# Side chains at the interface of a minibinder and an Akkermansia protein

The target was a calcineurin-like phosphoesterase domain-containing protein from Akkermansia, or possibly one domain of it.

Target sequence: MKIGIFSDLHDRTDHLEPAMRQMRLMDCGHFFFLGDCTTPESFLRILELTGGLPLDAVPGNNDYELLLMQRMAANSPAARLHPEHAIITRYGMKFSLSHYPKYAMQEARKGSVDAALYGHTHQAAREMYGGCLLANPGELQGRTGRIGFGILDTDSRMMNLHAVDFSAS

Starting minibinder, 73 residues: NFDFSEEELGILAERAFLGQVAKQVGEDADPEEVEERALTMSEEDYQEAKAKMEKKLAQLLALIKALQEKEAQ

Predicted structure:
Amino acid sequence: MKIGIFSDLHDRTDHLEPAMRQMRLMDCGHFFFLGDCTTPESFLRILELTGGLPLDAVPGNNDYELLLMQRMAANSPAARLHPEHAIITRYGMKFSLSHYPKYAMQEARKGSVDAALYGHTHQAAREMYGGCLLANPGELQGRTGRIGFGILDTDSRMMNLHAVDFSAS
Amino acid sequence: NFDFSEEELGILAERAFLGQVAKQVGEDADPEEVEERALTMSEEDYQEAKAKMEKKLAQLLALIKALQEKEAQ
Repeated sequence: MKIGIFSDLHDRTDHLEPAMRQMRLMDCGHFFFLGDCTTPESFLRILELTGGLPLDAVPGNNDYELLLMQRMAANSPAARLHPEHAIITRYGMKFSLSHYPKYAMQEARKGSVDAALYGHTHQAAREMYGGCLLANPGELQGRTGRIGFGILDTDSRMMNLHAVDFSAS
Repeated sequence: NFDFSEEELGILAERAFLGQVAKQVGEDADPEEVEERALTMSEEDYQEAKAKMEKKLAQLLALIKALQEKEAQ
């Protein structure tokens, strides 16, 4: 399975649209969102653009309207808005999902998951910590001058980092 | 289901106001600073935040219903 992984949107739905189009054209059948949406309107746009494909999301530090976003996810059959730190199994891989680097580092050091994924820093990163993939997809806001996402292939257990292509409309 | 009690609408209005305060302070604002600002919320600021949330809920309900209809096809 190809999993599209994105984070730190900060209401830049104009960046979300081309990113989601790219991930779907690259055969992503499942999405992970690692927090900092930050509004319910932007979260609704995420739900729309996943188009009924599965979504696993975690909240970030700027997601103040979390209760409303939780109700929105509860009314979307394909979406899950998890607590701050989620341990999930999908497609034979065990994941740690969090916005915050501390949870990803803890799980990677314990060797308890196959991949530990985080956001918050806006810095794309990919490394192996023992047998664990420790990774950040980067940001969709564009705060760092890079606008990107990750695609994880659960068959190879590899994540590739991609820049958003704004020329493809 | 988006049938909120008056108490739930009050909580949602407060969370919407905290989100506005956090944007004014700056992204990644200290949660304690944001909450302190909310504790000083004037009646006017509270009523403005509540009115914005009620309008947002009406708009969001319409959009969610449209999304659910697409997923059912």

All structures and binding outcomes described here were computed rather than measured.

The target's site combined helices and loops. The helices presented nonpolar Pro40, Leu44, Leu66, Leu67, Leu68 and Met72 alongside Glu41, Arg71 and Asn75. The loops added aromatic Tyr64, acidic Glu65 and a polar region that included Asn61, Asn62, Gln141 and Arg143. The binder met this surface with three helices, its N-terminal loop and the loop after its first helix. Every mutation was made in the binder, and each variant was compared with the running best, initially the starting design.

## 1. Phe2Trp

When Phe2Trp was introduced, the prediction was tighter binding. In the binder's N-terminal loop, phenylalanine had rested against target Leu68, Arg71, Met72 and Asn75, and tryptophan kept all but Asn75. Its broader ring may have covered this largely nonpolar patch better, although no new contact accounted for the gain. This variant became the running best.

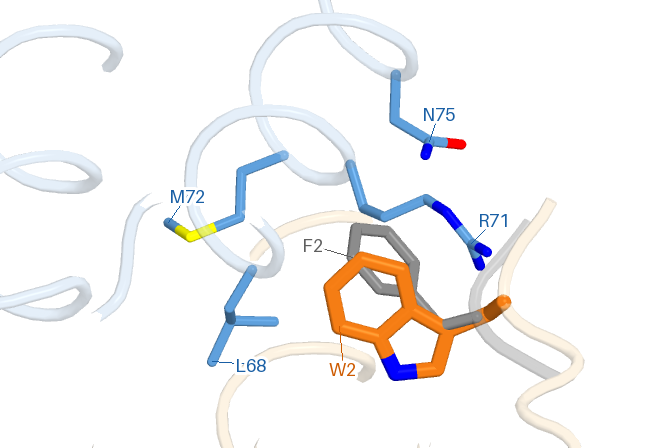
Phe2Trp beside target Leu68, Arg71, Met72 and Asn75, with the old side chain in gray, the new one in orange and target residues in blue. Each close-up shows one of several predicted models, with close polar atoms joined by dashes; the text follows the consensus of the predictions, so the two can differ.

## 2. Ala29Thr

Ala29Thr placed the binder below the running best in predicted binding. In the loop after the first helix, alanine had only grazed target Asn62 and Tyr64, and threonine grazed Tyr64 alone. Contacts changed elsewhere, with binder Trp2 leaving target Leu68 for Asn75. A branched side chain may have suited the loop less well, but the local contacts offered little explanation. Ala29 stayed.

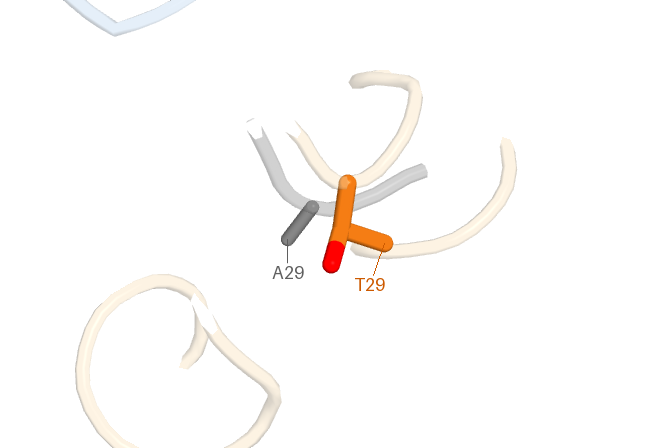
Ala29Thr, with no target residue near enough to be drawn.

## 3. Lys56Arg

Following Lys56Arg, the complex was predicted to be more stable. Lysine in the third helix had formed salt bridges with target Glu41 and Glu65. Arginine preserved them while leaning against Glu65 instead of Glu41, and its broad guanidinium group plausibly spanned these acids more comfortably.

The binder also settled into a different position, in which its Trp2 traded target Leu68 for Asn75 and its Phe4 reached target Leu67. Arg56 was carried forward with Trp2.

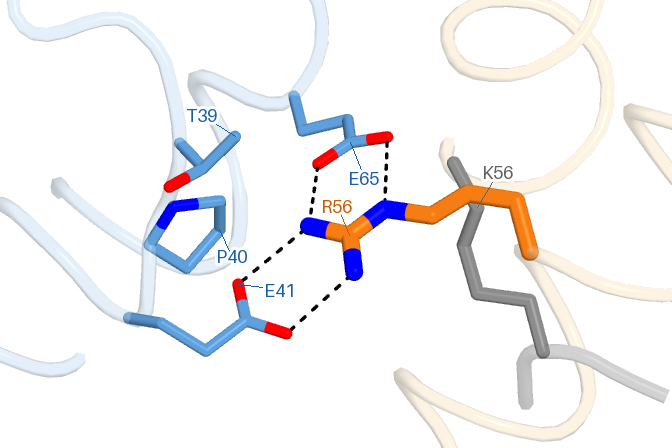
Lys56Arg near target Thr39, Pro40, Glu41 and Glu65, with the old binder superimposed on the new pose.

## 4. Trp2Gln

Carrying Trp2Gln, the binder was expected to attach far less firmly. Tryptophan had lain against target Arg71, Met72 and Asn75, whereas glutamine found no lasting partner. Binder Asn1 also lost its backbone hydrogen bonds to target Arg71 and Asn75. This suggested that a ring held the end of the chain in place as a flexible, polar side chain could not. Trp2 was retained.

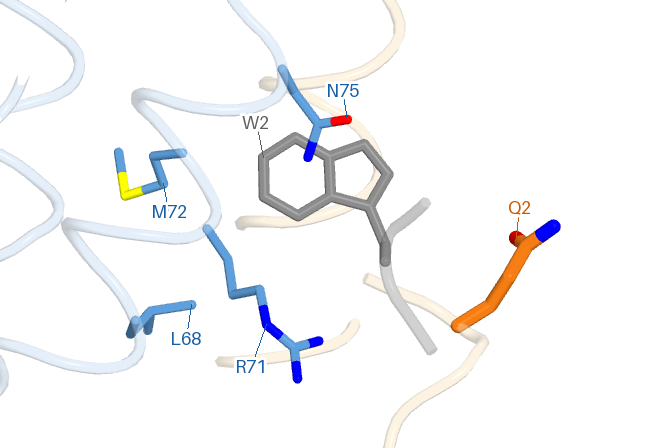
Trp2Gln with target Leu68, Arg71, Met72 and Asn75.

## 5. Asn1Ser

Here Asn1Ser kept predicted binding about steady. The binder's first residue hydrogen-bonded to target Arg71 and Asn75 both before and after the mutation. These were backbone bonds, which probably explained why the side chain mattered little. The running best kept Asn1.

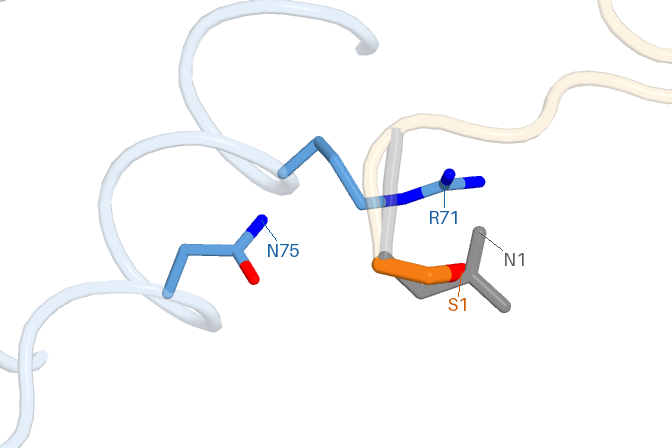
Asn1Ser next to target Arg71 and Asn75.

## 6. Phe4Glu

The effect of Phe4Glu was a far looser modelled hold on the target. From the N-terminal loop, phenylalanine had nestled against target Leu67, Leu68 and Arg71. Glutamate sustained none of these contacts, and the binder moved on the site. Even with a positive arginine nearby, a carboxylate was apparently a poor substitute for a ring covering the leucines. The mutation was dropped.

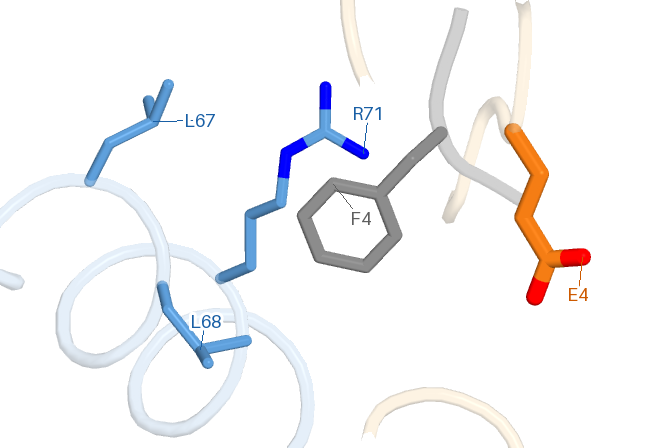
Phe4Glu beside target Leu67, Leu68 and Arg71.

## 7. Ile64Phe

Introducing Ile64Phe gave looser predicted binding. Isoleucine in the third helix had touched target Leu68, while phenylalanine reached Leu44, Met72 and Asn75. Meanwhile, binder Asn1 and Trp2 lost contact with target Asn75, and binder Asp3 lost its backbone hydrogen bond to target Arg71. The larger ring may have gained its contacts at the expense of the N-terminal loop. Ile64 stayed.

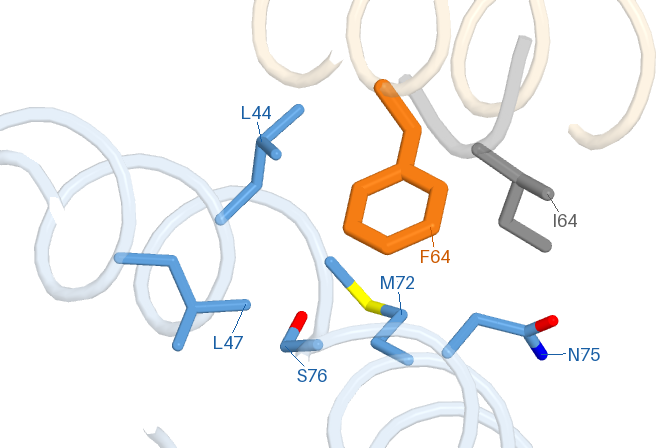
Ile64Phe among target Leu44, Leu47, Met72, Asn75 and Ser76, with the old binder superimposed on the new pose.

## 8. Glu27Tyr

Glu27Tyr came out roughly level with the running best in computed binding. In the loop after the first helix, glutamate had made a salt bridge with target Arg143, a hydrogen bond to Gln141 and a backbone hydrogen bond to Asn62. Tyrosine hydrogen-bonded to Gln141 and Arg143 and lay against the arginine, which may have offset the lost charge pairing. Glu27 was kept.

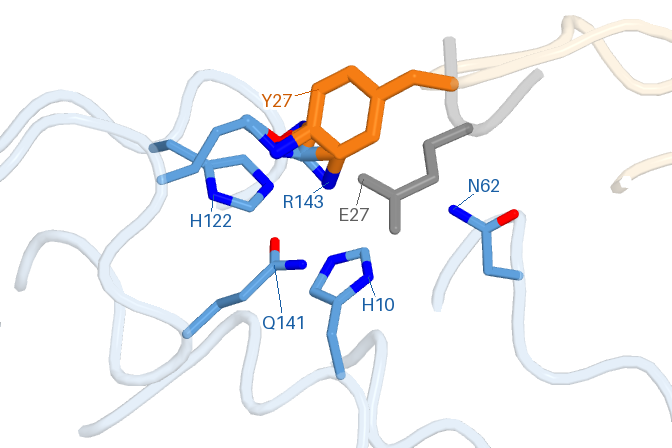
Glu27Tyr with target His10, Asn62, His122, Gln141 and Arg143.

## 9. Leu18Glu

After Leu18Glu, the modelled complex was far less stable. Leucine in the first helix had pressed against target Tyr64, which glutamate hardly reached. Farther away, binder Phe4 lost target Leu67 and Leu68. A charged group is costly to remove from water, so glutamate was probably ill suited to covering the tyrosine ring. Leu18 remained.

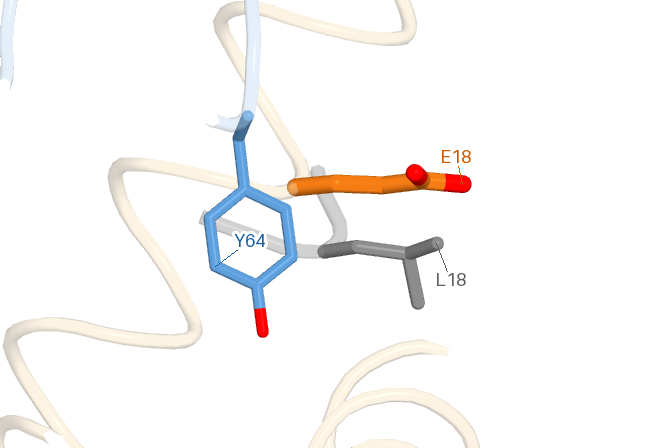
Leu18Glu beside target Tyr64.

## 10. Arg56Gly

With Arg56Gly, the binder was predicted to attach far less firmly. The salt bridges to target Glu41 and Glu65 disappeared, and glycine made no persistent contact in their place. New backbone hydrogen bonds at binder Ala16 and Ala29 evidently did not compensate. Lost charge pairing was the likely cause, and glycine's flexibility may also have weakened the third helix. Arg56 was retained.

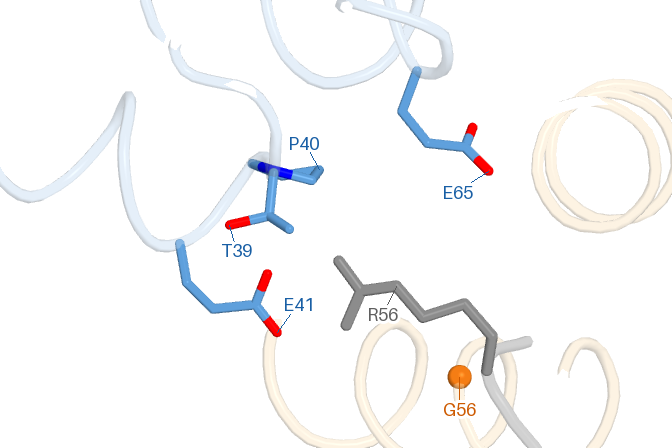
Arg56Gly near target Thr39, Pro40, Glu41 and Glu65.

## 11. Pro31Ala

Pro31Ala left computed binding essentially unchanged. Proline in the second helix had merely brushed target Tyr64, and alanine had no consistent contact with the target. Binder Val34 also slipped away from Tyr64, as it had with Glu27Tyr, again without apparent cost. This part of the helix seemed peripheral, and the running best kept Pro31.

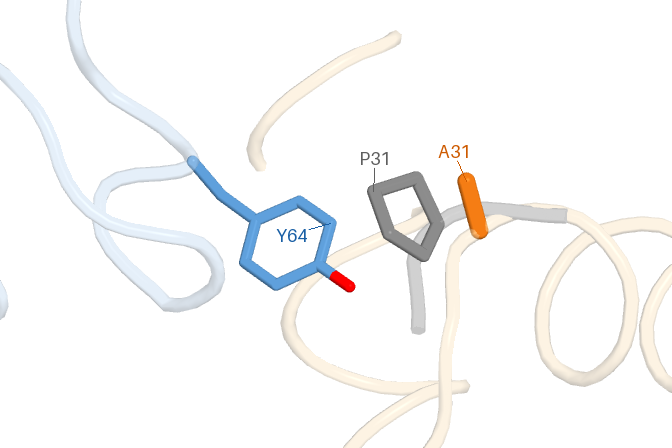
Pro31Ala with target Tyr64.

## 12. Trp2Phe and Arg15Gln

The joint effect of Trp2Phe and Arg15Gln was a tighter predicted hold. Phenylalanine kept tryptophan's contacts with target Arg71, Met72 and Asn75 and added Leu68. In the first helix, Arg15 had leaned on target Tyr64 and hydrogen-bonded to its backbone. Glutamine lay along target Tyr64, Glu65 and Leu66 and bonded to the backbone of Leu66 and Leu67. Binder Leu12 also regained target Leu68.

An amide can both donate and accept hydrogen bonds, which may have suited this stretch of backbone. Neither mutation was tested alone on this running best, however, so the gain could not be assigned to either. Both were carried forward.

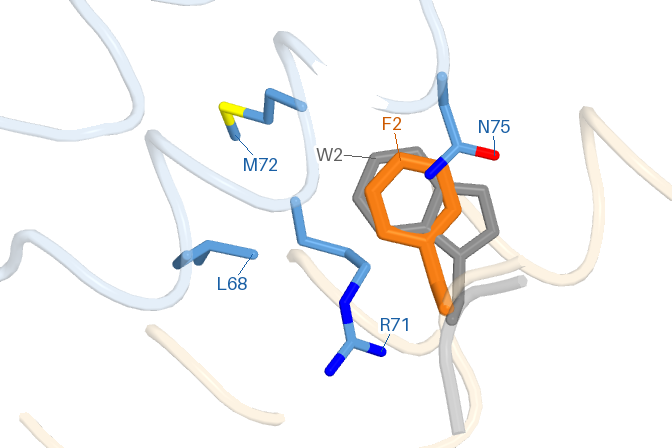
Trp2Phe beside target Leu68, Arg71, Met72 and Asn75.

## 13. Phe2Asp

When Phe2Asp was introduced, predicted binding became far looser. The ring's contacts with target Leu68, Arg71, Met72 and Asn75 gave way to just a backbone hydrogen bond to Arg71. Binder Asn1 and Asp3 lost backbone bonds to target Asn75 and Arg71, respectively. As with glutamine earlier, a polar side chain seemed unable to replace an aromatic surface here. Phe2 stayed.

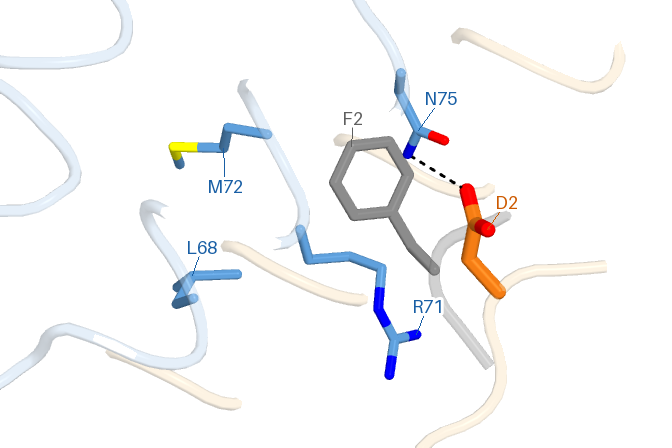
Phe2Asp with target Leu68, Arg71, Met72 and Asn75.

## 14. Leu18Val

Leu18Val fell far below the running best in predicted binding. Valine still touched target Tyr64, so the presence of that contact did not explain the result. Elsewhere, binder Phe2 lost target Asn75, binder Phe4 lost target Leu67 and Leu68, and binder Asp28 came close to the like-charged target Asp36. The shorter, β-branched side chain may have changed how the first helix sat. Leu18 was kept.

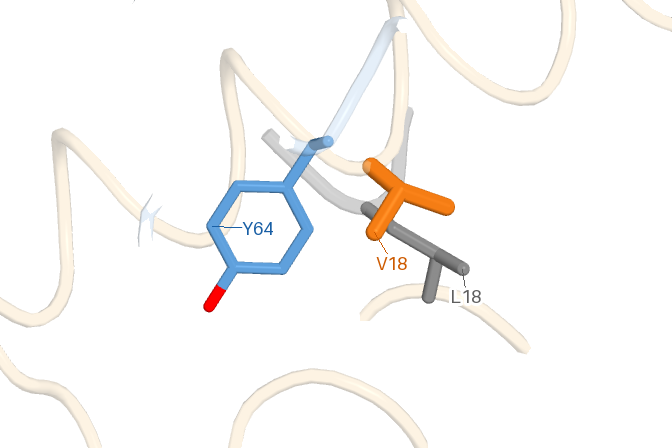
Leu18Val next to target Tyr64.

## 15. Arg56Lys

Following Arg56Lys, the computed complex was far less stable. Lysine kept the salt bridge to target Glu65 but only rested against Glu41, and binder Gln15 lost contact with target Tyr64. Lysine had bridged both acids in an earlier design and had been outperformed then too, so arginine's advantage probably involved reach and hydrogen-bond geometry beyond simple charge pairing. Arg56 remained.

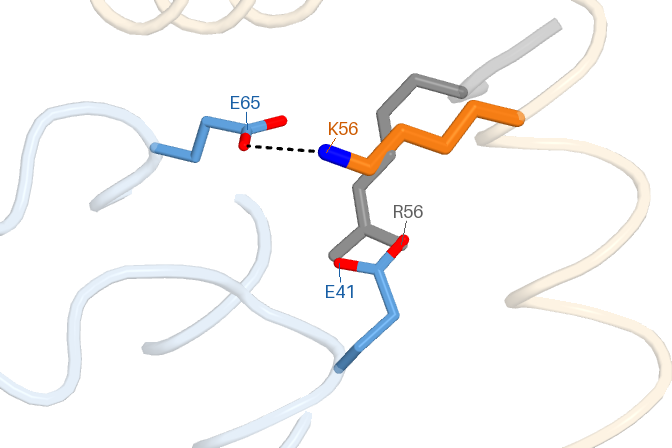
Arg56Lys beside target Glu41 and Glu65.

## 16. Ala16Asn

Carrying Ala16Asn, the binder was expected to attach less firmly. Both side chains only skimmed target Glu65 from the first helix, leaving no clear local explanation. Binder Gln15, Leu60 and Leu63 lost contact with target Tyr64, Pro40 and Met72, respectively. Asparagine's greater bulk or weaker preference for helices may have disturbed the fit. Ala16 was retained.

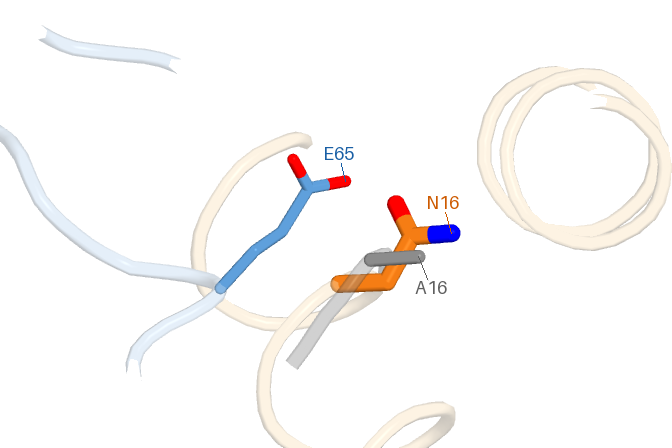
Ala16Asn near target Glu65.

## 17. Glu8Tyr and Glu27Leu

Together, Glu8Tyr and Glu27Leu lowered predicted binding. In the first helix, Tyr8 kept glutamate's contact with target Leu67 and lay against Arg71, but could not form a salt bridge with it. In the loop, Leu27 touched target Arg143 while giving up that salt bridge and backbone hydrogen bonds to target Asn61 and Asn62. Packing apparently did not repay the lost polar interactions, though each mutation's share was unresolved. Neither was carried forward.

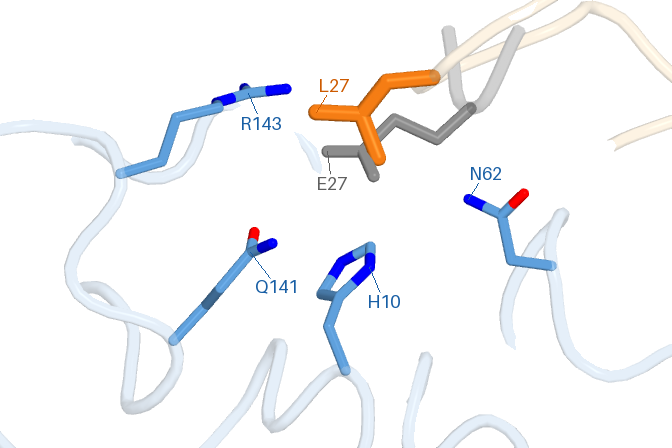
Glu27Leu with target His10, Asn62, Gln141 and Arg143.

## What this target wants from a binder

The best design overall was variant 12, with far stronger predicted binding than the start and a confidently modelled interface. Because position 2 had returned to phenylalanine, it differed from the start only by Arg15Gln and Lys56Arg.

Final sequence: NFDFSEEELGILAEQAFLGQVAKQVGEDADPEEVEERALTMSEEDYQEAKAKMEKRLAQLLALIKALQEKEAQ

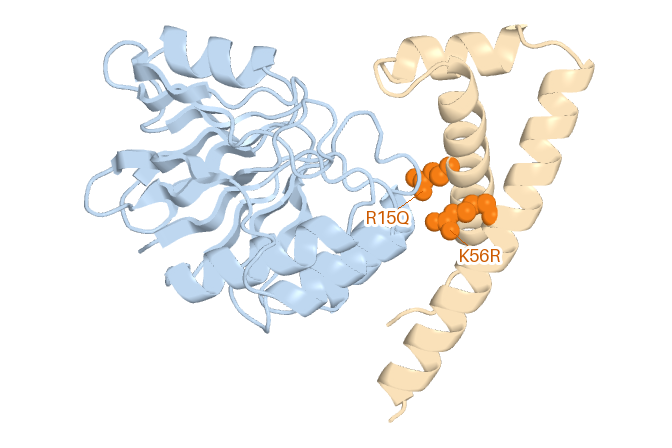
The final complex, with the target in pale blue, the binder in pale orange and the side chains changed by Arg15Gln and Lys56Arg as orange spheres.

The predictions favored aromatic side chains at binder positions 2 and 4, covering the target helix around Leu67, Leu68, Arg71 and Met72. They also favored leucine at 18 against target Tyr64, and arginine at 56 bridging target Glu41 and Glu65. Glutamine at 15, bonded to the target's backbone, belonged to the preferred combination, although its benefit was seen only alongside Trp2Phe.

Positions 1, 27 and 31 tolerated the single mutations tried, but the predictions favored keeping alanine at 16 and 29 and isoleucine at 64, and went against replacing the glutamates at 8 and 27 together. Above all, they argued for avoiding polar or acidic replacements at 2, 4 and 18, and glycine at 56. Even valine for Leu18 and lysine for Arg56 carried large predicted penalties, suggesting that these positions needed a particular shape as well as matching chemistry.